Target, the synthetic construct OR486: MPSEEEEKRRAKQVAKEKILEQNPSSKVQVRRVQKQGNTIRVELEITENGKKTNITVEVEKQGNTFTVKRITETVGSLEHHHHHH

Starting antibody Fv: VH: DVQLQESGPSLVKPSQTLSLTCSVTGDSLSNKARSWIRKFPGNRLEYMGFVKNEDNQYYNPSLKSRISITRDTSKNQYYLDLNSVTTEDTATYYCANFFAAYWGQGTLVTVSA VL: DIVLTQSPATLSVTPGNSVSLSCRASQSIDEDLHWYQQKSHESPRLLIKYADYHLSGIPSRFSGSGSGTDFTLSINSVETEDFGMYFCQQLEDPPYTFGGGTKLEIK

Predicted starting complex, target first:
């Protein structure tokens, strides 16, 4: 059974991969990882062309599978919500 | 089944432009970065760059603006253009997904007079 | 550019024995390292993502470990089909460079 630390590590990897896939020119830094039940929130900062954006990725654990469920952009003006299956 | 297949010339003369096409089947180009990677004689791999769309591209600085990677979503193809080639550009060229889970079969391009 | 140094350049092994292949980064790349196998006449095959994430369909004898600058690909009980080239690639910072490779050959 994976520890909470291992679960956070896997969720971080899944979140970074998803964000890089969408933003391949960006520098991605993980700022915080928090577990809330079967949901793990990964807070990232991306930098592209000198501009920084904060993104929260919600990753759901089901057994040994980690799936991105929601992506929220929270810097500046607009929040975007993405559902992934 | 995702498949990538390179096509183009196998022989190019020095100073000419090397032009290759990657045809993608089983997956759409939309919103996904696609890469070109080459393997030199002696087993050295070089990441050449990617294209996601017209506003999101990356080129390895080692190629000194000789490189252009473009796409045509209506044909589900993306392209490599490498200008002013020399014999040092002789390599096997691969197209690949950004995370390189899928690679084309590779095409050997020889640069020779 | 981030430089990845793979060692040894050639590793000779008798089938049934276990081996470890090294990849060292010139700066920290966190866990952002992939391992590939390339056999003769084939394209590279992704084995391990993010240093230690084993992909479905890859034999369980392959495993990865490491973070930061020092990474290892381990093959437990090498089989004859495992001979070929092994490459690491970093995904931390473009250009997404590859290591120089390790050739795994029969002893």
């Amino acid at each position: 059974m994976p520890s909470e630390e291992e679960e956070k590590r896997r969720a971080k990897q899944v979140a970074k991969e998803k964000i890089l896939e969408q933003n391949p020119s960006s520098k991605v830094q993980v700022r915080r990882v928090q577990k809330q039940g079967n949901t793990i929130r990964v807070e990232l900062e991306i930098t592209e062309n000198g501009k920084k954006t904060n993104i929260t990725v919600e990753v759901e654990k089901q057994g040994n599978t980690f799936t991105v469920k929601r992506i929220t952009e929270t810097v500046g003006s607009l929040e975007h919500h993405h559902h992934h299956h | 089944d995702v498949q990538l297949q390179e096509s183009g010339p196998s022989l190019v003369k020095p100073s000419q432009t090397l032009s290759l096409t990657c045809s993608v089947t089983g997956d759409s180009l939309s919103n996904k970065a696609r890469s070109w990677i080459r393997k030199f004689p002696g087993n050295r791999l070089e990441y050449m760059g990617f294209v996601k769309n017209e506003d999101n591209q990356y080129y390895n600085p080692s190629l000194k603006s000789r490189i252009s990677i473009t796409r045509d979503t209506s044909k589900n193809q993306y392209y490599l253009d490498l200008n002013s080639v020399t014999t040092e550009d002789t390599a096997t060229y691969y197209c690949a997904n950004f995370f390189a889970a899928y690679w084309g079969q590779g095409t050997l391009v020889t640069v020779s007079a | 550019d981030i430089v990845l140094t793979q060692s040894p350049a050639t590793l000779s092994v008798t089938p049934g024995n276990s081996v470890s292949l090294s990849c060292r980064a010139s700066q920290s790349i966190d866990e952002d390292l992939h391992w590939y196998q390339q056999k003769s006449h084939e394209s590279p095959r992704l084995l391990i993502k993010y240093a230690d994430y084993h992909l479905s369909g890859i034999p369980s004898r392959f495993s990865g470990s490491g973070s930061g600058t020092d990474f290892t690909l381990s093959i437990n009980s090498v089989e004859t089909e495992d001979f070929g080239m092994y490459f690491c690639q970093q995904l931390e910072d473009p250009p997404y460079t590859f290591g120089g490779g390790t050739k795994l050959e029969i002893k």

The site had a helical part and a loop. On the helix, target Arg9, Arg10, Lys12 and Lys16 faced acidic light-chain residues, while Gln13, Glu17, Leu20 and Glu21 met aromatic side chains. In the loop, target Pro24 and Ser25 lay against the heavy chain, with Lys27 on the strand beyond.

All structures and outcomes here are model predictions, and none was measured. Numbering runs sequentially along each chain.

## Heavy F99N

Heavy Phe99, in CDR-H3, rested against target Glu17, Leu20 and Glu21. Introduced into the starting binder, F99N was a predicted setback. The asparagine could not be placed reliably, and was probably too small and polar to cover that stretch of helix.

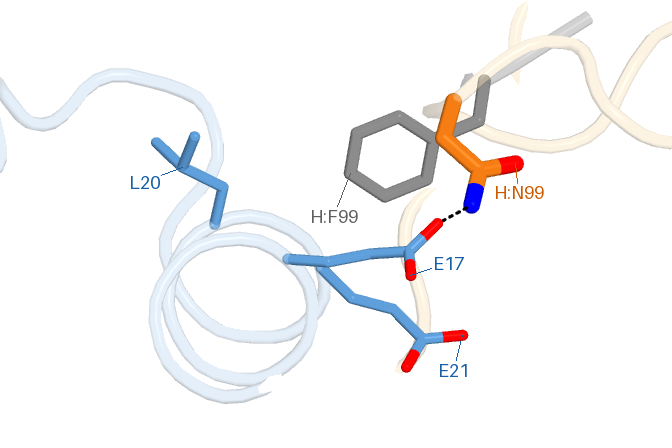
Heavy F99N with target Glu17, Leu20 and Glu21, showing the old side chain in gray, the new in orange and the target in blue. These views use one predicted model apiece and draw its polar contacts as dashes; the text goes by what most predictions agree on, which may be fewer bonds.

## Heavy S30A

Heavy Ser30, in CDR-H1, had no lasting contact with the target. The mutant was predicted to bind on par with the starting design, still the current lead. Alanine also stayed clear, and the light Glu92 salt bridge to target Lys27 disappeared at no evident cost.

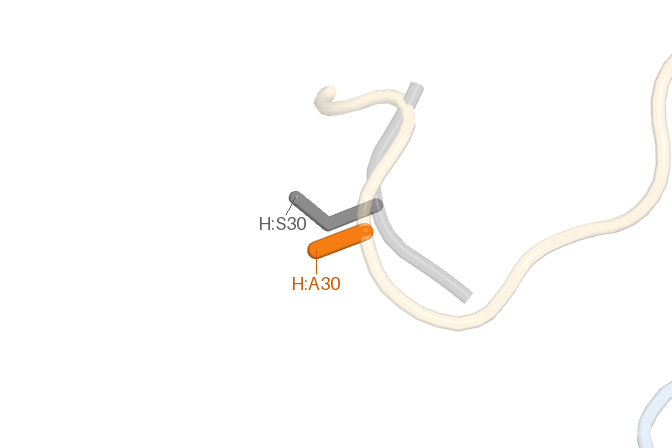
Heavy S30A, with no target residue near enough to show.

## Heavy Q57P

Heavy Gln57, in CDR-H2, only grazed target Ser25. Q57P left the modelled hold about as it was. Proline made no stable contact, suggesting that the glutamine had contributed little.

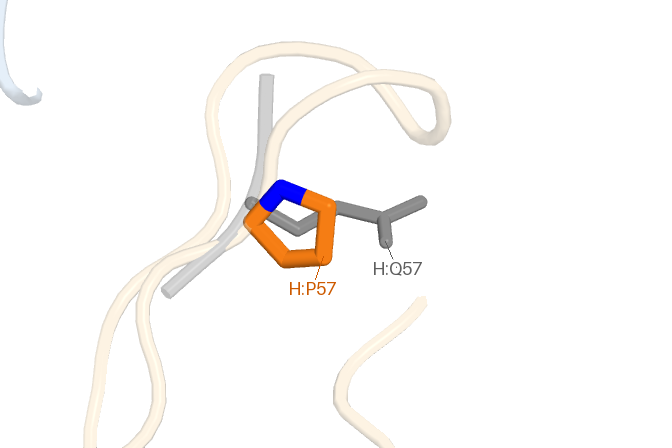
Heavy Q57P, with no target residue in range.

## Light Y53R/P94L

Light Tyr53, in CDR-L2, brushed target Arg10, and light Pro94, in CDR-L3, had no consistent partner. Set against the current lead, this mutant was far superior in predicted binding and replaced it.

Arg53 lay against target Arg10 despite their like charges and hydrogen-bonded to Gln13, while Leu94 just reached target Pro24 and Ser25. Light Tyr50 gained a hydrogen bond to target Glu17. Salt bridges from light Asp30 to target Lys16 and light Asp52 to target Arg10 were lost, as was the light Tyr96 hydrogen bond to the target backbone. A better fit along the helix or loop may have outweighed those losses, but neither substitution was tested alone.

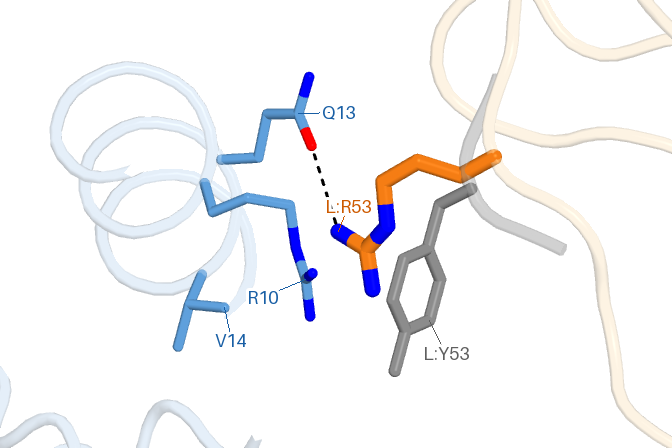
Light Y53R with target Arg10, Gln13 and Val14.

## Heavy F99Y

Heavy Phe99 still covered target Glu17, Leu20 and Glu21. Adding a hydroxyl through F99Y set predicted binding back. Tyrosine kept only the Glu17 contact, and light Tyr50 lost its hydrogen bond to that residue. Together with F99N, this suggested that the patch prefers a fully nonpolar ring.

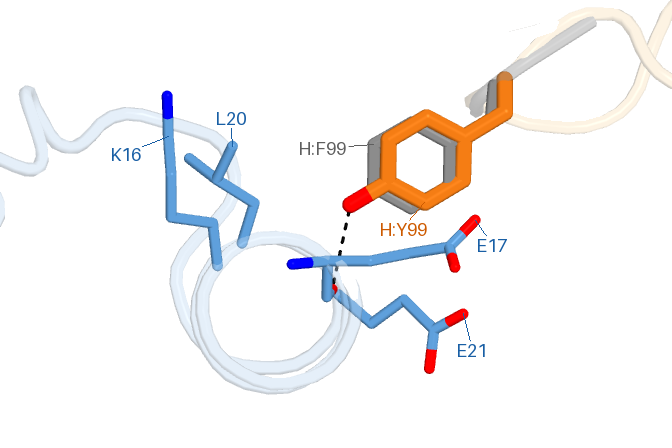
Heavy F99Y with target Lys16, Glu17, Leu20 and Glu21.

## Heavy F50W

Heavy Phe50, in CDR-H2, sat against target Pro24 and Ser25. The mutant was computed to bind more loosely than the current lead. Tryptophan touched the same residues, but heavy Asn56 lost contact with Pro24, so the larger ring may have crowded its neighbours.

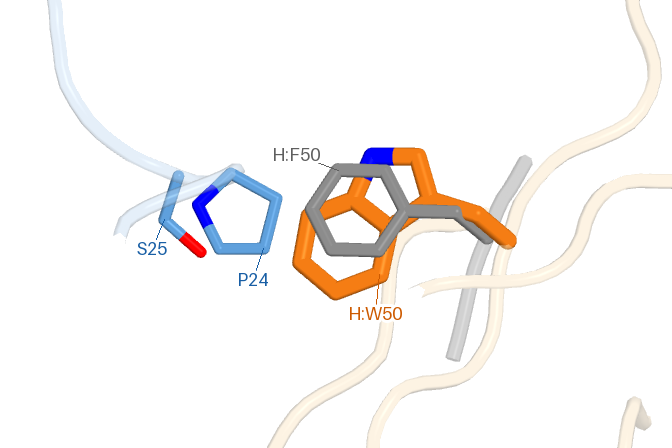
Heavy F50W with target Pro24 and Ser25.

## Light E31D

Light Glu31, in CDR-L1, formed salt bridges with target Arg9 and Lys12, hydrogen-bonded to Gln13, and packed against Arg9 and Gln13. E31D left the predicted hold tighter and was carried forward. Aspartate kept the polar interactions without the packing. The shorter side chain plausibly gave up less flexibility to reach the same partners.

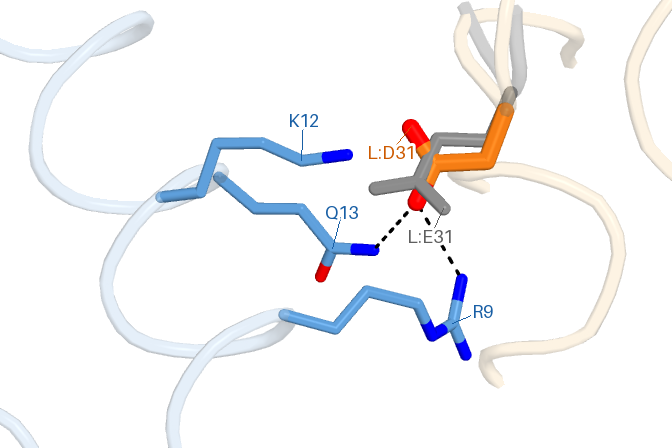
Light E31D with target Arg9, Lys12 and Gln13.

## Heavy L29I/S30A

Neither heavy Leu29 nor Ser30, in CDR-H1, engaged the target steadily. Compared with the current lead, the mutant was indistinguishable in modelled binding. The new side chains likewise stayed off the interface.

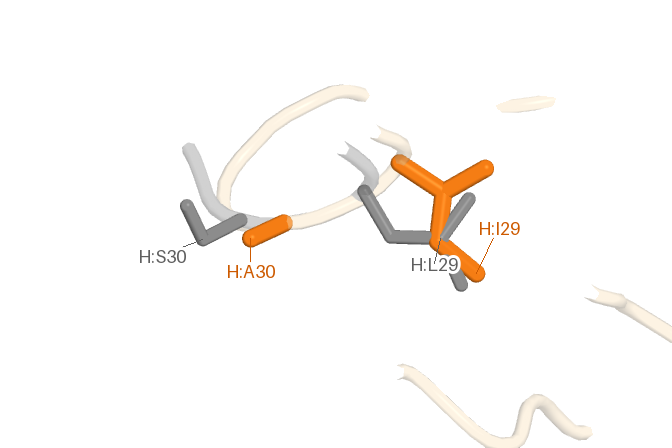
Heavy L29I/S30A, with no target residue close enough to draw.

## Heavy F50Y

Heavy Phe50 lay against target Pro24 and Ser25. In this binder, F50Y was a large setback for predicted binding. Tyrosine kept the Pro24 contact and exchanged packing on Ser25 for hydrogen bonds to its backbone and side chain. Those bonds may not have repaid the cost of desolvating and accommodating the hydroxyl. As with tryptophan, exceeding the size of phenylalanine seemed unfavorable.

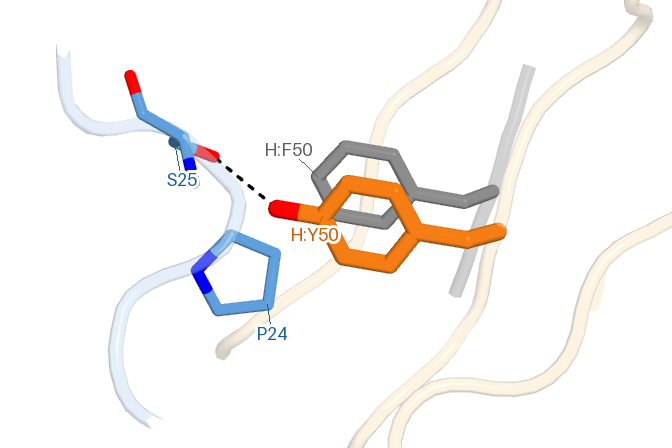
Heavy F50Y with target Pro24 and Ser25.

## Heavy L29I

Heavy Leu29, which had no regular target partner, was now changed alone. L29I left the expected hold essentially unchanged. Isoleucine found no partner either, consistent with a conservative swap outside the interface.

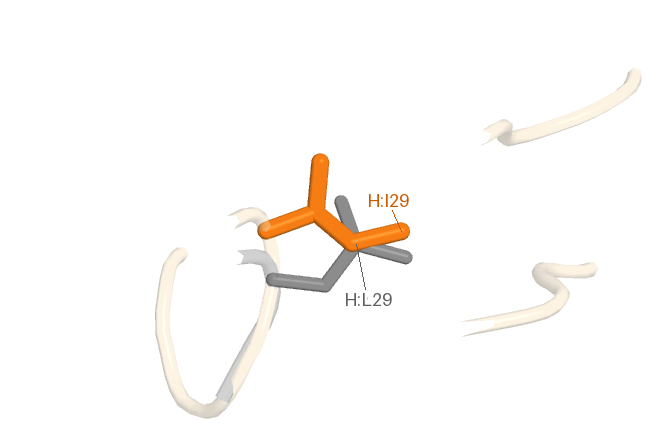
Heavy L29I, with no target residue nearby to show.

## Heavy N56V/light A51V

Heavy Asn56, in CDR-H2, touched target Pro24 and hydrogen-bonded to Ser25, while light Ala51, in CDR-L2, made no persistent contact. Set against the current lead, the mutant had about the same predicted affinity and was not kept. Heavy Val56 retained only the Pro24 packing, and light Val51 skimmed target Arg9. The hydrogen bond may have been dispensable, or the substitutions may have offset each other.

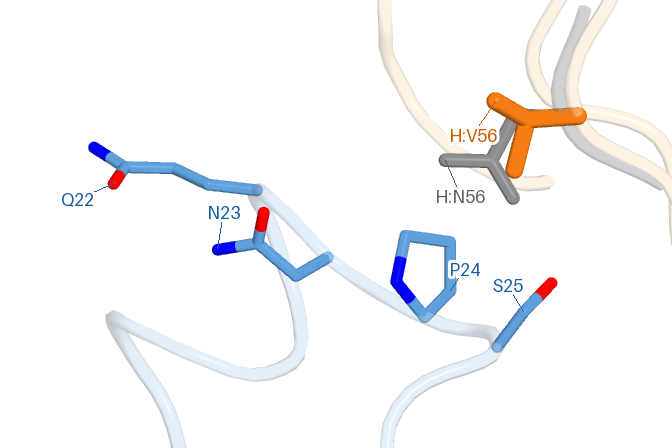
Heavy N56V with target Gln22, Asn23, Pro24 and Ser25.

## Heavy A100L

Heavy Ala100, beside Phe99 in CDR-H3, had no sustained target contact. Introducing A100L improved predicted binding, and the mutant became the current lead. Leucine made no steady contact either, and heavy Asn56 lost its hydrogen bond to target Ser25. The contacts did not explain the gain, though better support for CDR-H3 is one possibility.

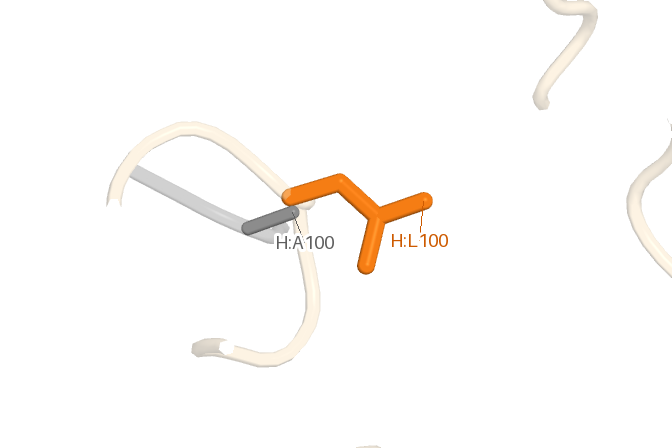
Heavy A100L, with no target residue within drawing distance.

## Light D30N/Y50F

Light Asp30, in CDR-L1, now paired with target Lys12. Light Tyr50, in CDR-L2, lay across target Gln13 and Glu17, hydrogen-bonded to Glu17, and had a backbone hydrogen bond with Arg9. The mutant was predicted to be looser than the current lead.

Asn30 disengaged, Phe50 lost only the Glu17 hydrogen bond, and light Asp31 also let go of target Lys12. These losses probably outweighed gains elsewhere, including a salt bridge from light Lys49 to target Glu17, though the cost could not be assigned to either substitution.

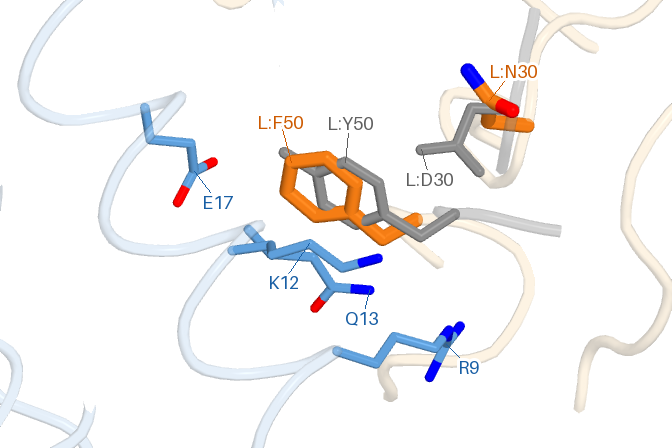
Light D30N/Y50F with target Arg9, Lys12, Gln13 and Glu17.

## Light D31F/D93F

Light Asp31 engaged target Arg9, Lys12 and Gln13, while light Asp93, in CDR-L3, packed and formed a salt bridge with target Lys27. D31F/D93F left the modelled hold far looser. Phe31 merely leaned on Arg9, and Phe93 hardly reached Lys27. Removing acidic partners from these basic residues was the likely cause, with each substitution's share unknown.

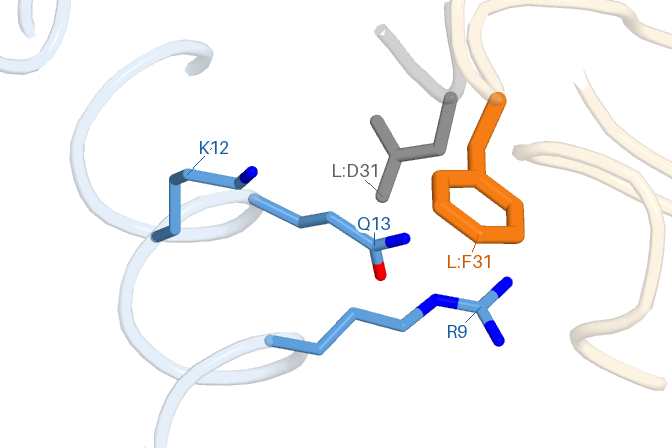
Light D31F with target Arg9, Lys12 and Gln13.

## Light D31E/R53Q

Light Asp31 bridged target Arg9 and Lys12 and hydrogen-bonded to Gln13, and light Arg53 lay against target Arg10. Against the current lead, the mutant's computed binding was inferior. Glu31 kept the Lys12 salt bridge but only packed against Arg9, while Gln53 left Arg10 and hydrogen-bonded to Gln13. Reversing the earlier E31D gain could account for the result, so it said little about position 53 alone.

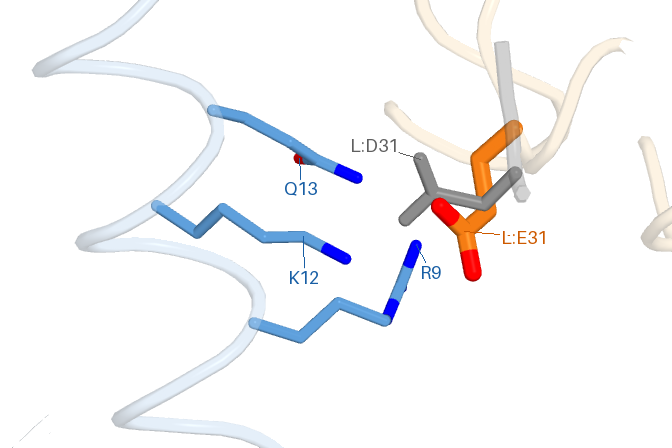
Light D31E with target Arg9, Lys12 and Gln13.

## The resulting design and the target's preferences

The best design carried heavy A100L and light E31D/Y53R/P94L. It was predicted to bind far better than the start, with a confidently modelled interface.

Final sequence: VH: DVQLQESGPSLVKPSQTLSLTCSVTGDSLSNKARSWIRKFPGNRLEYMGFVKNEDNQYYNPSLKSRISITRDTSKNQYYLDLNSVTTEDTATYYCANFFLAYWGQGTLVTVSA VL: DIVLTQSPATLSVTPGNSVSLSCRASQSIDDDLHWYQQKSHESPRLLIKYADRHLSGIPSRFSGSGSGTDFTLSINSVETEDFGMYFCQQLEDLPYTFGGGTKLEIK

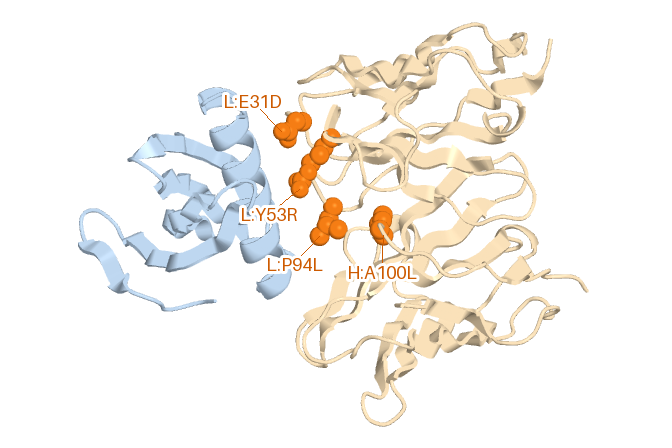
The final complex, with the target in pale blue, the binder in pale orange and side chains differing from the start as orange spheres.

On the heavy chain, the predictions favored phenylalanine at 50, against target Pro24 and Ser25, and at 99, against target Glu17, Leu20 and Glu21. Heavy Ala33, Lys52, Asn56 and Phe98 completed the packing around Pro24. Leucine was preferred to alanine at heavy 100, while the changes tried at heavy 29, 30 and 57 made little difference.

On the light chain, they favored acidic residues facing target Arg9, Lys12, Lys16 and Lys27. The clearest case was aspartate at light 31, accompanied by Asp30, Asp32, Asp52, Glu92 and Asp93. Light Arg53 and Leu94 were supported only as a pair, as was keeping light Asp30 and Tyr50.

The predictions argued against stripping those acids, putting polar groups at heavy 99, or enlarging heavy Phe50, even when the replacement offered new hydrogen bonds.